Side-chain choices in a nanobody against peptide deformylase

A proline, one of three crowded into a single loop, marked this site on peptide deformylase from the Rhizobium/Agrobacterium group. Around the loop lay a helix, several strands and a second loop. All structures and binding effects described here came from computation rather than measurement.

Target sequence: MTVRKIVSSLNRMLRQRSALVSLEDRTIGALVKDMLDTMYAAGGLGLAAVQIGVLKQVIVVDLSGGVPPSPQIFINPEVIEASGEQVVFREGCLSLPGVMVNVKRPANVHVRYRSIDGEVSEIMAHGLLAICLQHEIDHLDGVLITDHVSPEEF

Starting nanobody (VHH): EVQLVESGGGVVQPGRSLRLSCAASGFSLSSYNMHWVRQAPGKGLEWIGNIFYFDYKMYNPSLKSLVTISRDDSTNTLYLQMNSLRAEDTAIYYCARSDGKSFYPWDFDYWGKGTLVTVSS

Co-folded model of the target and the binder:
């Protein structure tokens, strides 16, 4: 069990774009284990690798809230289509402790990704999963929830 | 074709340890997520823990200090080590398989027949 330190939003690393993971990258299994340990220890629903100091396009998500857990791993995730329908959700971030932001996002997204076994997969995400995937993919592009301040809130 | 056969159950005294085995055939354990589940008399199913195909383990928080899951890929056998057994650990113990592609936590495609563990003095 290896719980990593979560990178604070003040760290410039969170603003960098994460690198694509090649099929030959043999470090991904260990990275995913550390990410899952860190996410669960912090009580998070998702985590991006950059939040533990690794600039690779890997995210983990578990929305089960229960026993058994149901972690999902997304490597090189890409939103290939997003709905015109929007929702506002009050989001937090493990890199921004105590901060909650109302974020407007597409309600549904089509995400293409690679699973940990190397296979390309796609998912039509709705609800909390759609919000969580977009949140974690933003981290891979150096985007934080504080960047999403809605003009309608002013 | 796909079969899961649990063994190692029986009567055991409180405070003792016991290791259960789950022999898998028709597939490689290294390609699937494997789980241990138990059912005490008159109770519902209780998830004990798992080992993912990428060798990541998770445990029910209430049992975490008492159990260990391991896998031997050369014999295609899953193990459950239980320590400091108590009367409430009396149950039928099952191994179960998941392909890891489901978002549903109880979506196991194959189950063993179970092995009975009785903790009694």
């Amino acid at each position: 069990m290896t719980v990593r330190k979560i990178v604070s939003s003040l760290n410039r690393m969170l603003r960098q774009r994460s690198a694509l993971v090649s099929l030959e990258d043999r470090t991904i299994g260990a990275l995913v284990k550390d990410m899952l340990d860190t996410m669960y220890a912090a009580g998070g629903l998702g985590l991006a690798a950059v939040q533990i100091g690794v600039l690779k396009q890997v995210i983990v998500v578990d929305l089960s809230g229960g026993v058994p857990p149901s972690p999902q791993i997304f490597i090189n995730p890409e939103v290939i289509e997003a709905s015109g329908e929007q929702v506002v959700f009050r989001e937090g971030c493990l890199s921004l402790p105590g901060v909650m932001v109302n974020v407007k996002r597409p309600a549904n997204v089509h995400v293409r990704y690679r699973s940990i076994d190397g296979e390309v997969s796609e998912i039509m995400a709705h609800g909390l999963l759609a919000i969580c995937l977009q949140h974690e993919i933003d981290h891979l592009d150096g985007v934080l929830i504080t960047d999403h301040v809605s003009p309608e809130e002013f | 074709e796909v079969q899961l056969v649990e063994s190692g159950g029986g009567v055991v005294q409180p405070g003792r340890s016991l290791r259960l085995s789950c022999a898998a055939s028709g597939f490689s354990l290294s390609s699937y997520n494997m789980h241990w589940v138990r059912q005490a008399p008159g109770k519902g199913l209780e998830w004990i823990g798992n080992i993912f195909y990428f060798d990541y383990k998770m445990y029910n928080p209430s049992l975490k200090s008492l159990v260990t899951i391991s896998r031997d890929d050369s014999t295609n056998t899953l193990y459950l080590q239980m320590n400091s057994l108590r009367a409430e650990d009396t149950a039928i113990y099952y191994c179960a398989r998941s392909d890891g592609k489901s978002f549903y936590p109880w979506d196991f495609d194959y189950w063993g027949k179970g092995t009975l563990v009785t903790v009694s003095s």

Residues are numbered sequentially along each chain, without an antibody scheme. Each trial compared one binder mutation with the reference, the best design up to that point.

Trial 1. Carrying M to F at position 58, the binder was predicted to bind less well than the reference. In CDR2, M58 had rested against the target's Y40 and P69. The mutant could not be placed reliably, so it was only an inference that a rigid ring fitted less well than a flexible chain.

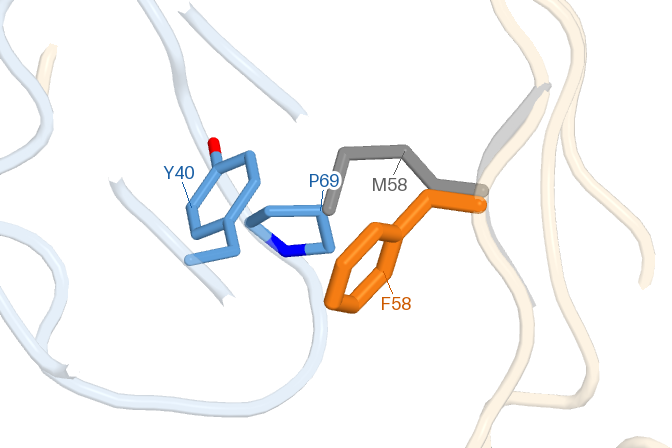
M to F at position 58 near target Y40 and P69, with the old side chain gray, the new one orange and target residues blue. These views use one predicted model apiece and draw its polar contacts as dashes; the discussion ignores those that don't recur across predictions.

Trial 2. The variant with M to V at position 58 behaved in the model as a severely compromised binder. Again no dependable pose emerged. Valine is short and branched, so both replacements may have lacked methionine's combination of reach and flexibility beside the target's Y40 and P69. M58 stayed.

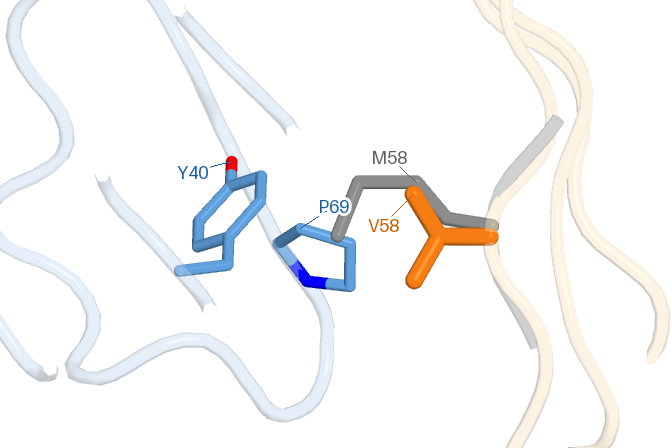
M to V at position 58, with target Y40 and P69.

Trial 3. The model suggested that F to Q at position 103 left affinity higher than before. In CDR3, F103 had touched the target's Q72, I123 and L129 and made a backbone hydrogen bond to S70, whereas Q103 kept only L129. The binder's K101 gained hydrogen bonds to target Q72 and S121, while its Y56 and S102 each lost one. The benefit may therefore have come from CDR3 settling differently. This variant became the reference.

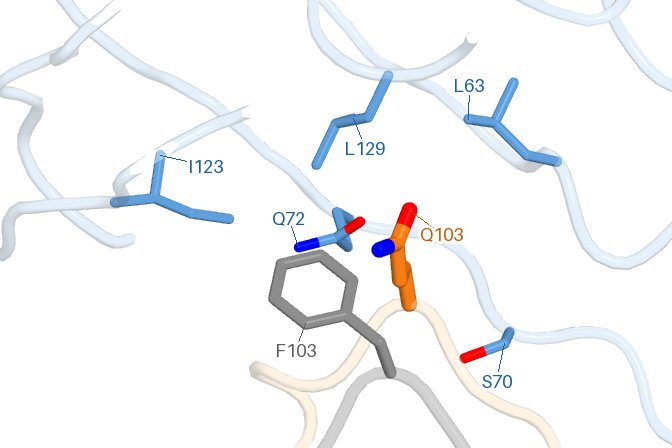
F to Q at position 103, with target S70, Q72, I123 and L129.

Trial 4. What F to V at position 52 did to predicted binding was essentially nothing. The CDR2 ring had leaned on the target's P71, while valine made no lasting contact. The binder's M58 picked up P71, perhaps compensating, and its F54 exchanged target V32 and I73 for G29. The reference was kept.

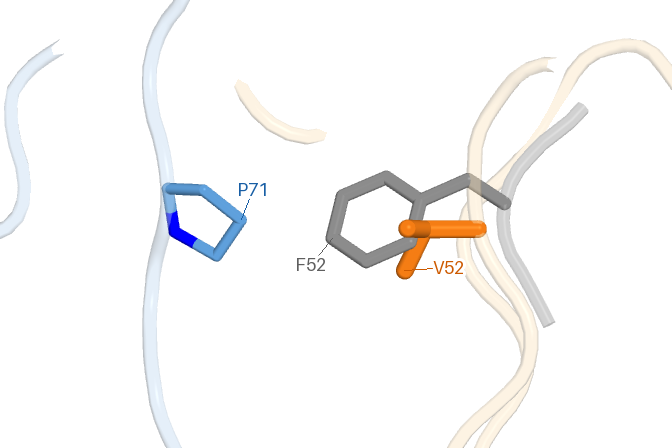
F to V at position 52, with target P71.

Trial 5. Had the binder taken on F to R at position 54, the expected result would have been a loss of binding. In CDR2, F54 had nestled against the target's V32, K33, I73 and I116, with a backbone hydrogen bond to K33. Arginine held none of these, and the binder shifted, rearranging its CDR3 contacts. This largely hydrophobic patch probably offered little to a charged group, and F54 stayed.

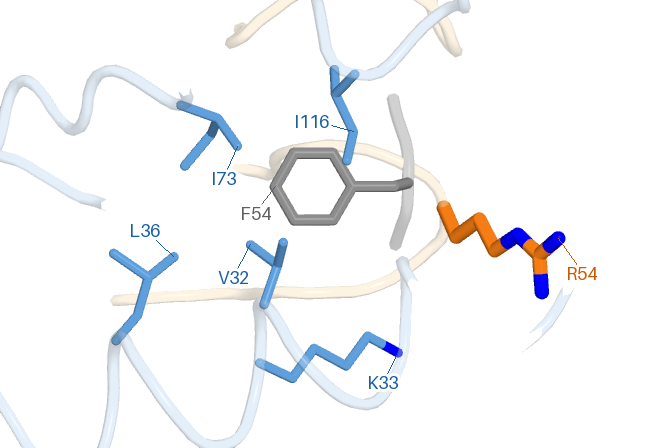
F to R at position 54, with target V32, K33, L36, I73 and I116.

Trial 6. Carrying Y to M at position 56, the binder was about unchanged in predicted binding. In CDR2, Y56 had lain along K33, L36 and D37 of the target helix, hydrogen bonding to D37. Methionine kept only K33 and L36, suggesting that nonpolar packing mattered more than that bond. The mutation was not carried forward.

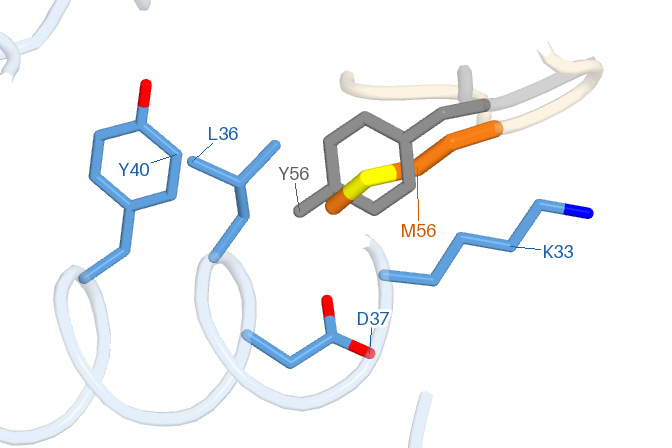
Y to M at position 56, with target K33, L36, D37 and Y40.

Trial 7. The variant with D to Y at position 55 was modelled as a weaker binder and was set aside. Both the old and new CDR2 side chains merely grazed the target's K33, so the contacts did not explain the loss.

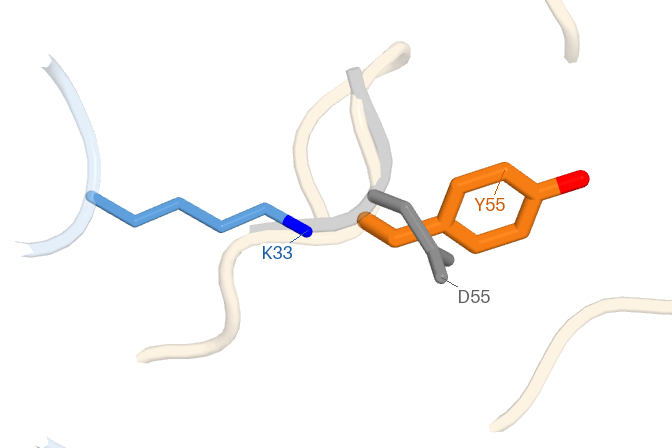
D to Y at position 55, with target K33.

Trial 8. The model suggested that P to Y at position 105 left affinity far lower than before. In CDR3, P105 had sat against the target's S64 and P68, and the mutant had no trustworthy pose. Proline is compact and restrains the backbone, so a bulky replacement may have disturbed either the fit or the loop's shape. P105 stayed.

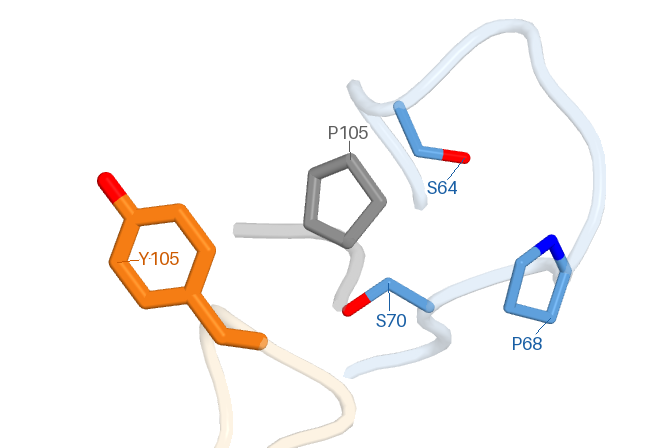
P to Y at position 105, with target S64, P68 and S70.

Trial 9. What Y to R at position 56 did to predicted binding was reduce it sharply. Tyrosine's contacts with the target's K33, L36 and D37 gave way to an uncertain placement. Although arginine could in principle pair with D37, its charge may have been unwelcome beside K33 and the nonpolar L36. Y56 was retained.

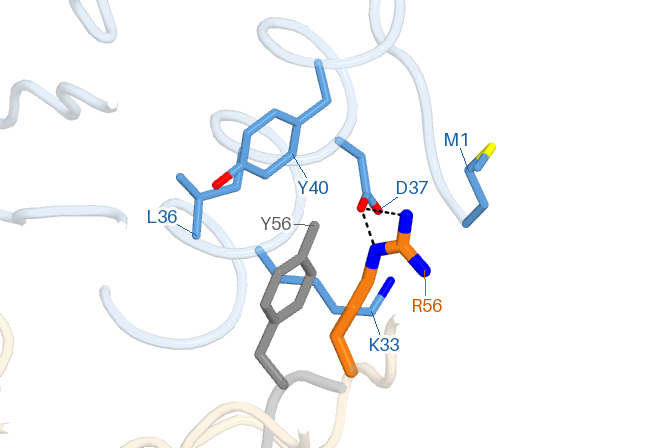
Y to R at position 56, with target K33, L36, D37 and Y40.

Trial 10. When the binder took on G to K at position 100, the computed result was a large improvement in binding. This CDR3 glycine had only brushed the target's P71, whereas lysine formed a salt bridge with D117. The binder's Y104 also gained a backbone hydrogen bond to target S70, although its Y53, F54 and K101 each lost a contact. The new charge pair plausibly outweighed those losses, and the variant became the reference.

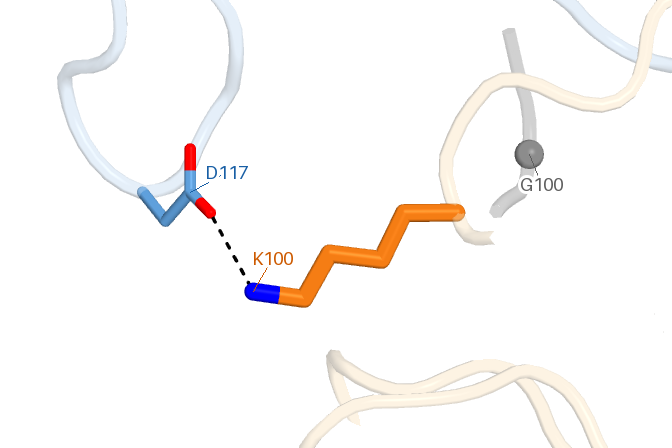
G to K at position 100, with target D117.

Trial 11. Carrying F to L at position 52, the binder was improved in predicted binding. Leucine scarcely reached the target's P71, where phenylalanine had packed, but the binder's M58 took up that contact. Its F54 regained target K33 and its K100 added a salt bridge to target E119, while K101 lost its bond to target S121. Intermediate in size between valine and phenylalanine, leucine may have let its neighbours settle better. This variant became the reference.

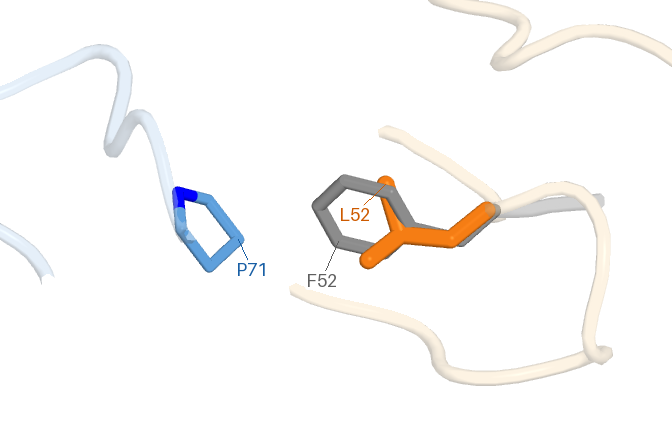
F to L at position 52, with target P71.

Trial 12. The variant with P to F at position 105 behaved in the model as a much poorer binder. Phenylalanine still touched the target's S64 and P68 but lost S70, and the binder's Y104 lost its backbone hydrogen bond to that same serine. As with tyrosine, an aromatic ring seemed to upset a loop shape that proline supported. P105 stayed.

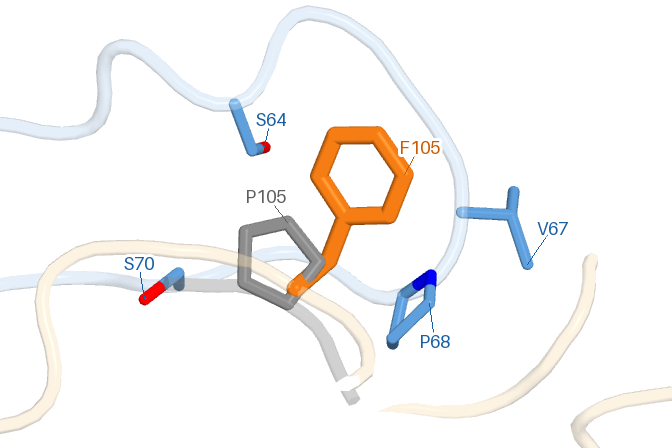
P to F at position 105, with target S64, V67, P68 and S70.

Trial 13. The model suggested that Y to K at position 53 left affinity far lower than before. In the current reference, this CDR2 tyrosine covered the target's I116 and D117. Lysine gave up I116 and formed a salt bridge with D117, while the binder's K100 lost both of its bridges. The two lysines may have competed for one acidic patch. Y53 was kept.

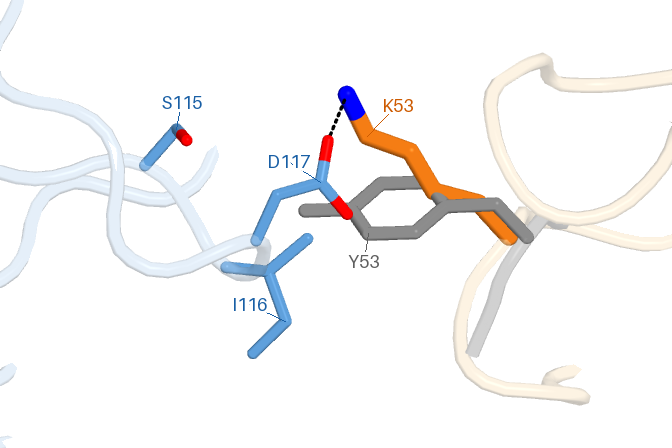
Y to K at position 53, with target S115, I116 and D117.

Trial 14. What Y to R at position 53 did to predicted binding was reduce it. Arginine likewise paired with the target's D117 and lost I116, but the binder's K100 kept its bridges, perhaps explaining the smaller penalty. In neither case did a new salt bridge appear to make up for the ring, and the reference stood.

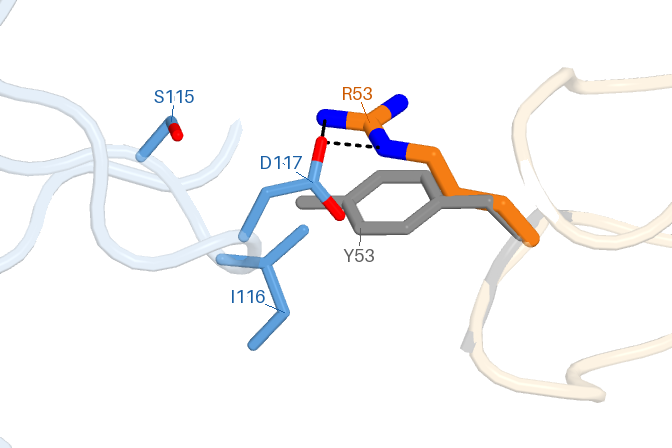
Y to R at position 53, with target S115, I116 and D117.

Trial 15. Had the binder taken on Y to E at position 56, the expected result would have been a large loss of binding. Glutamate kept the target's K33 but lost L36 and D37, and the binder's F54 stopped packing against K33. Repulsion from D37 probably added to the cost of lost packing. Y56 stayed.

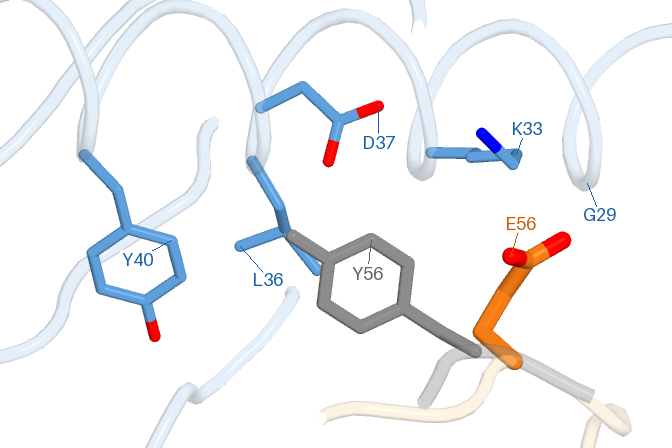
Y to E at position 56, with target K33, L36, D37 and Y40.

Trial 16. Carrying D to L at position 55, the binder was essentially unchanged in predicted binding. Aspartate had only skimmed the target's K33 and leucine found no stable partner, consistent with a position at the edge of the interface. The reference was kept.

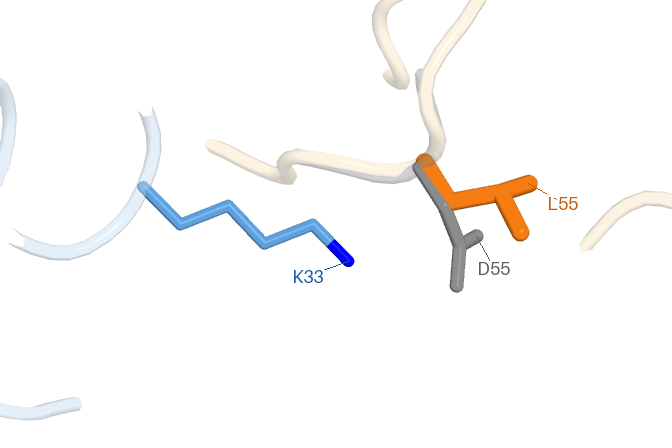
D to L at position 55, with target K33.

Trial 17. The variant with Y to L at position 56 behaved in the model as a compromised binder. Leucine touched the target's K33 but missed L36 and D37, and the binder's F54 lost its packing against K33 and L36. Since methionine had reached L36 and been tolerated, length seemed to matter as well as hydrophobicity. Y56 was retained.

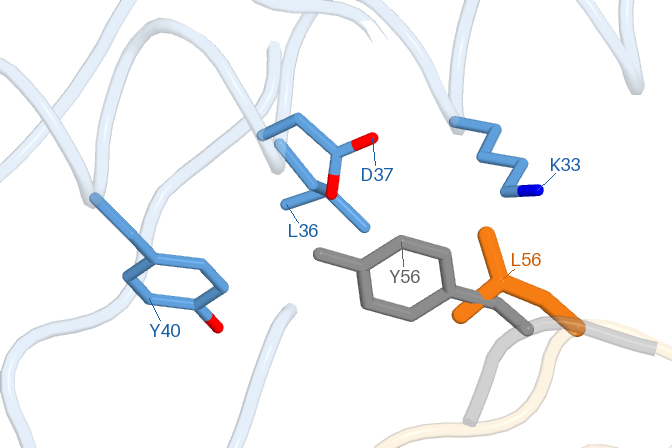
Y to L at position 56, with target K33, L36, D37 and Y40.

The best design combined F to Q at position 103, G to K at position 100 and F to L at position 52. It was predicted to bind far better than the start, and its interface was modelled with confidence.

Final sequence: EVQLVESGGGVVQPGRSLRLSCAASGFSLSSYNMHWVRQAPGKGLEWIGNILYFDYKMYNPSLKSLVTISRDDSTNTLYLQMNSLRAEDTAIYYCARSDKKSQYPWDFDYWGKGTLVTVSS

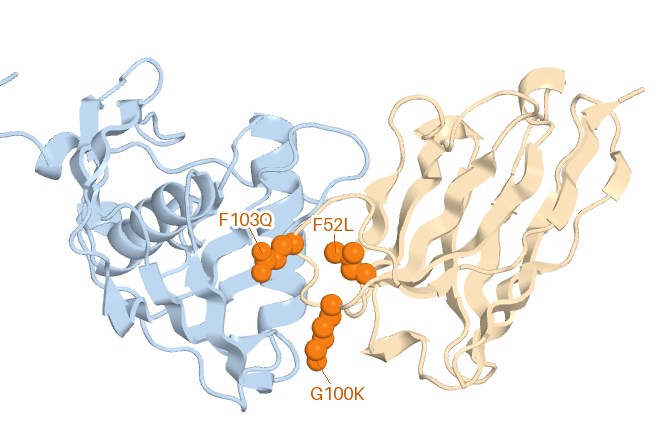
The whole final complex, with the target pale blue, the binder pale orange and the side chains that differ from the start as orange spheres.

In CDR2, the predictions favored uncharged packing residues: tyrosine at 53 over the target's I116 and D117, phenylalanine at 54 on its hydrophobic patch, tyrosine or methionine at 56 reaching its L36, and flexible methionine at 58 against its Y40, P69 and P71. Leucine was preferred at 52, apparently for indirect reasons.

In CDR3, they favored lysine at 100, facing the target's D117 and E119, with the binder's K101 also pairing with E119. Glutamine was preferred to phenylalanine at 103, where it contacted target S70, Q72 and I123 in the final model, and proline at 105 suited the proline-rich loop. The binder's W106 and framework W47 also lay against that loop but were never varied.

The predictions argued against positive charge at 53 or 54, either charge or leucine at 56, tyrosine at 55, phenylalanine or valine at 58, and aromatic rings at 105. Overall, they favored adding a salt bridge where it cost no existing packing side chain.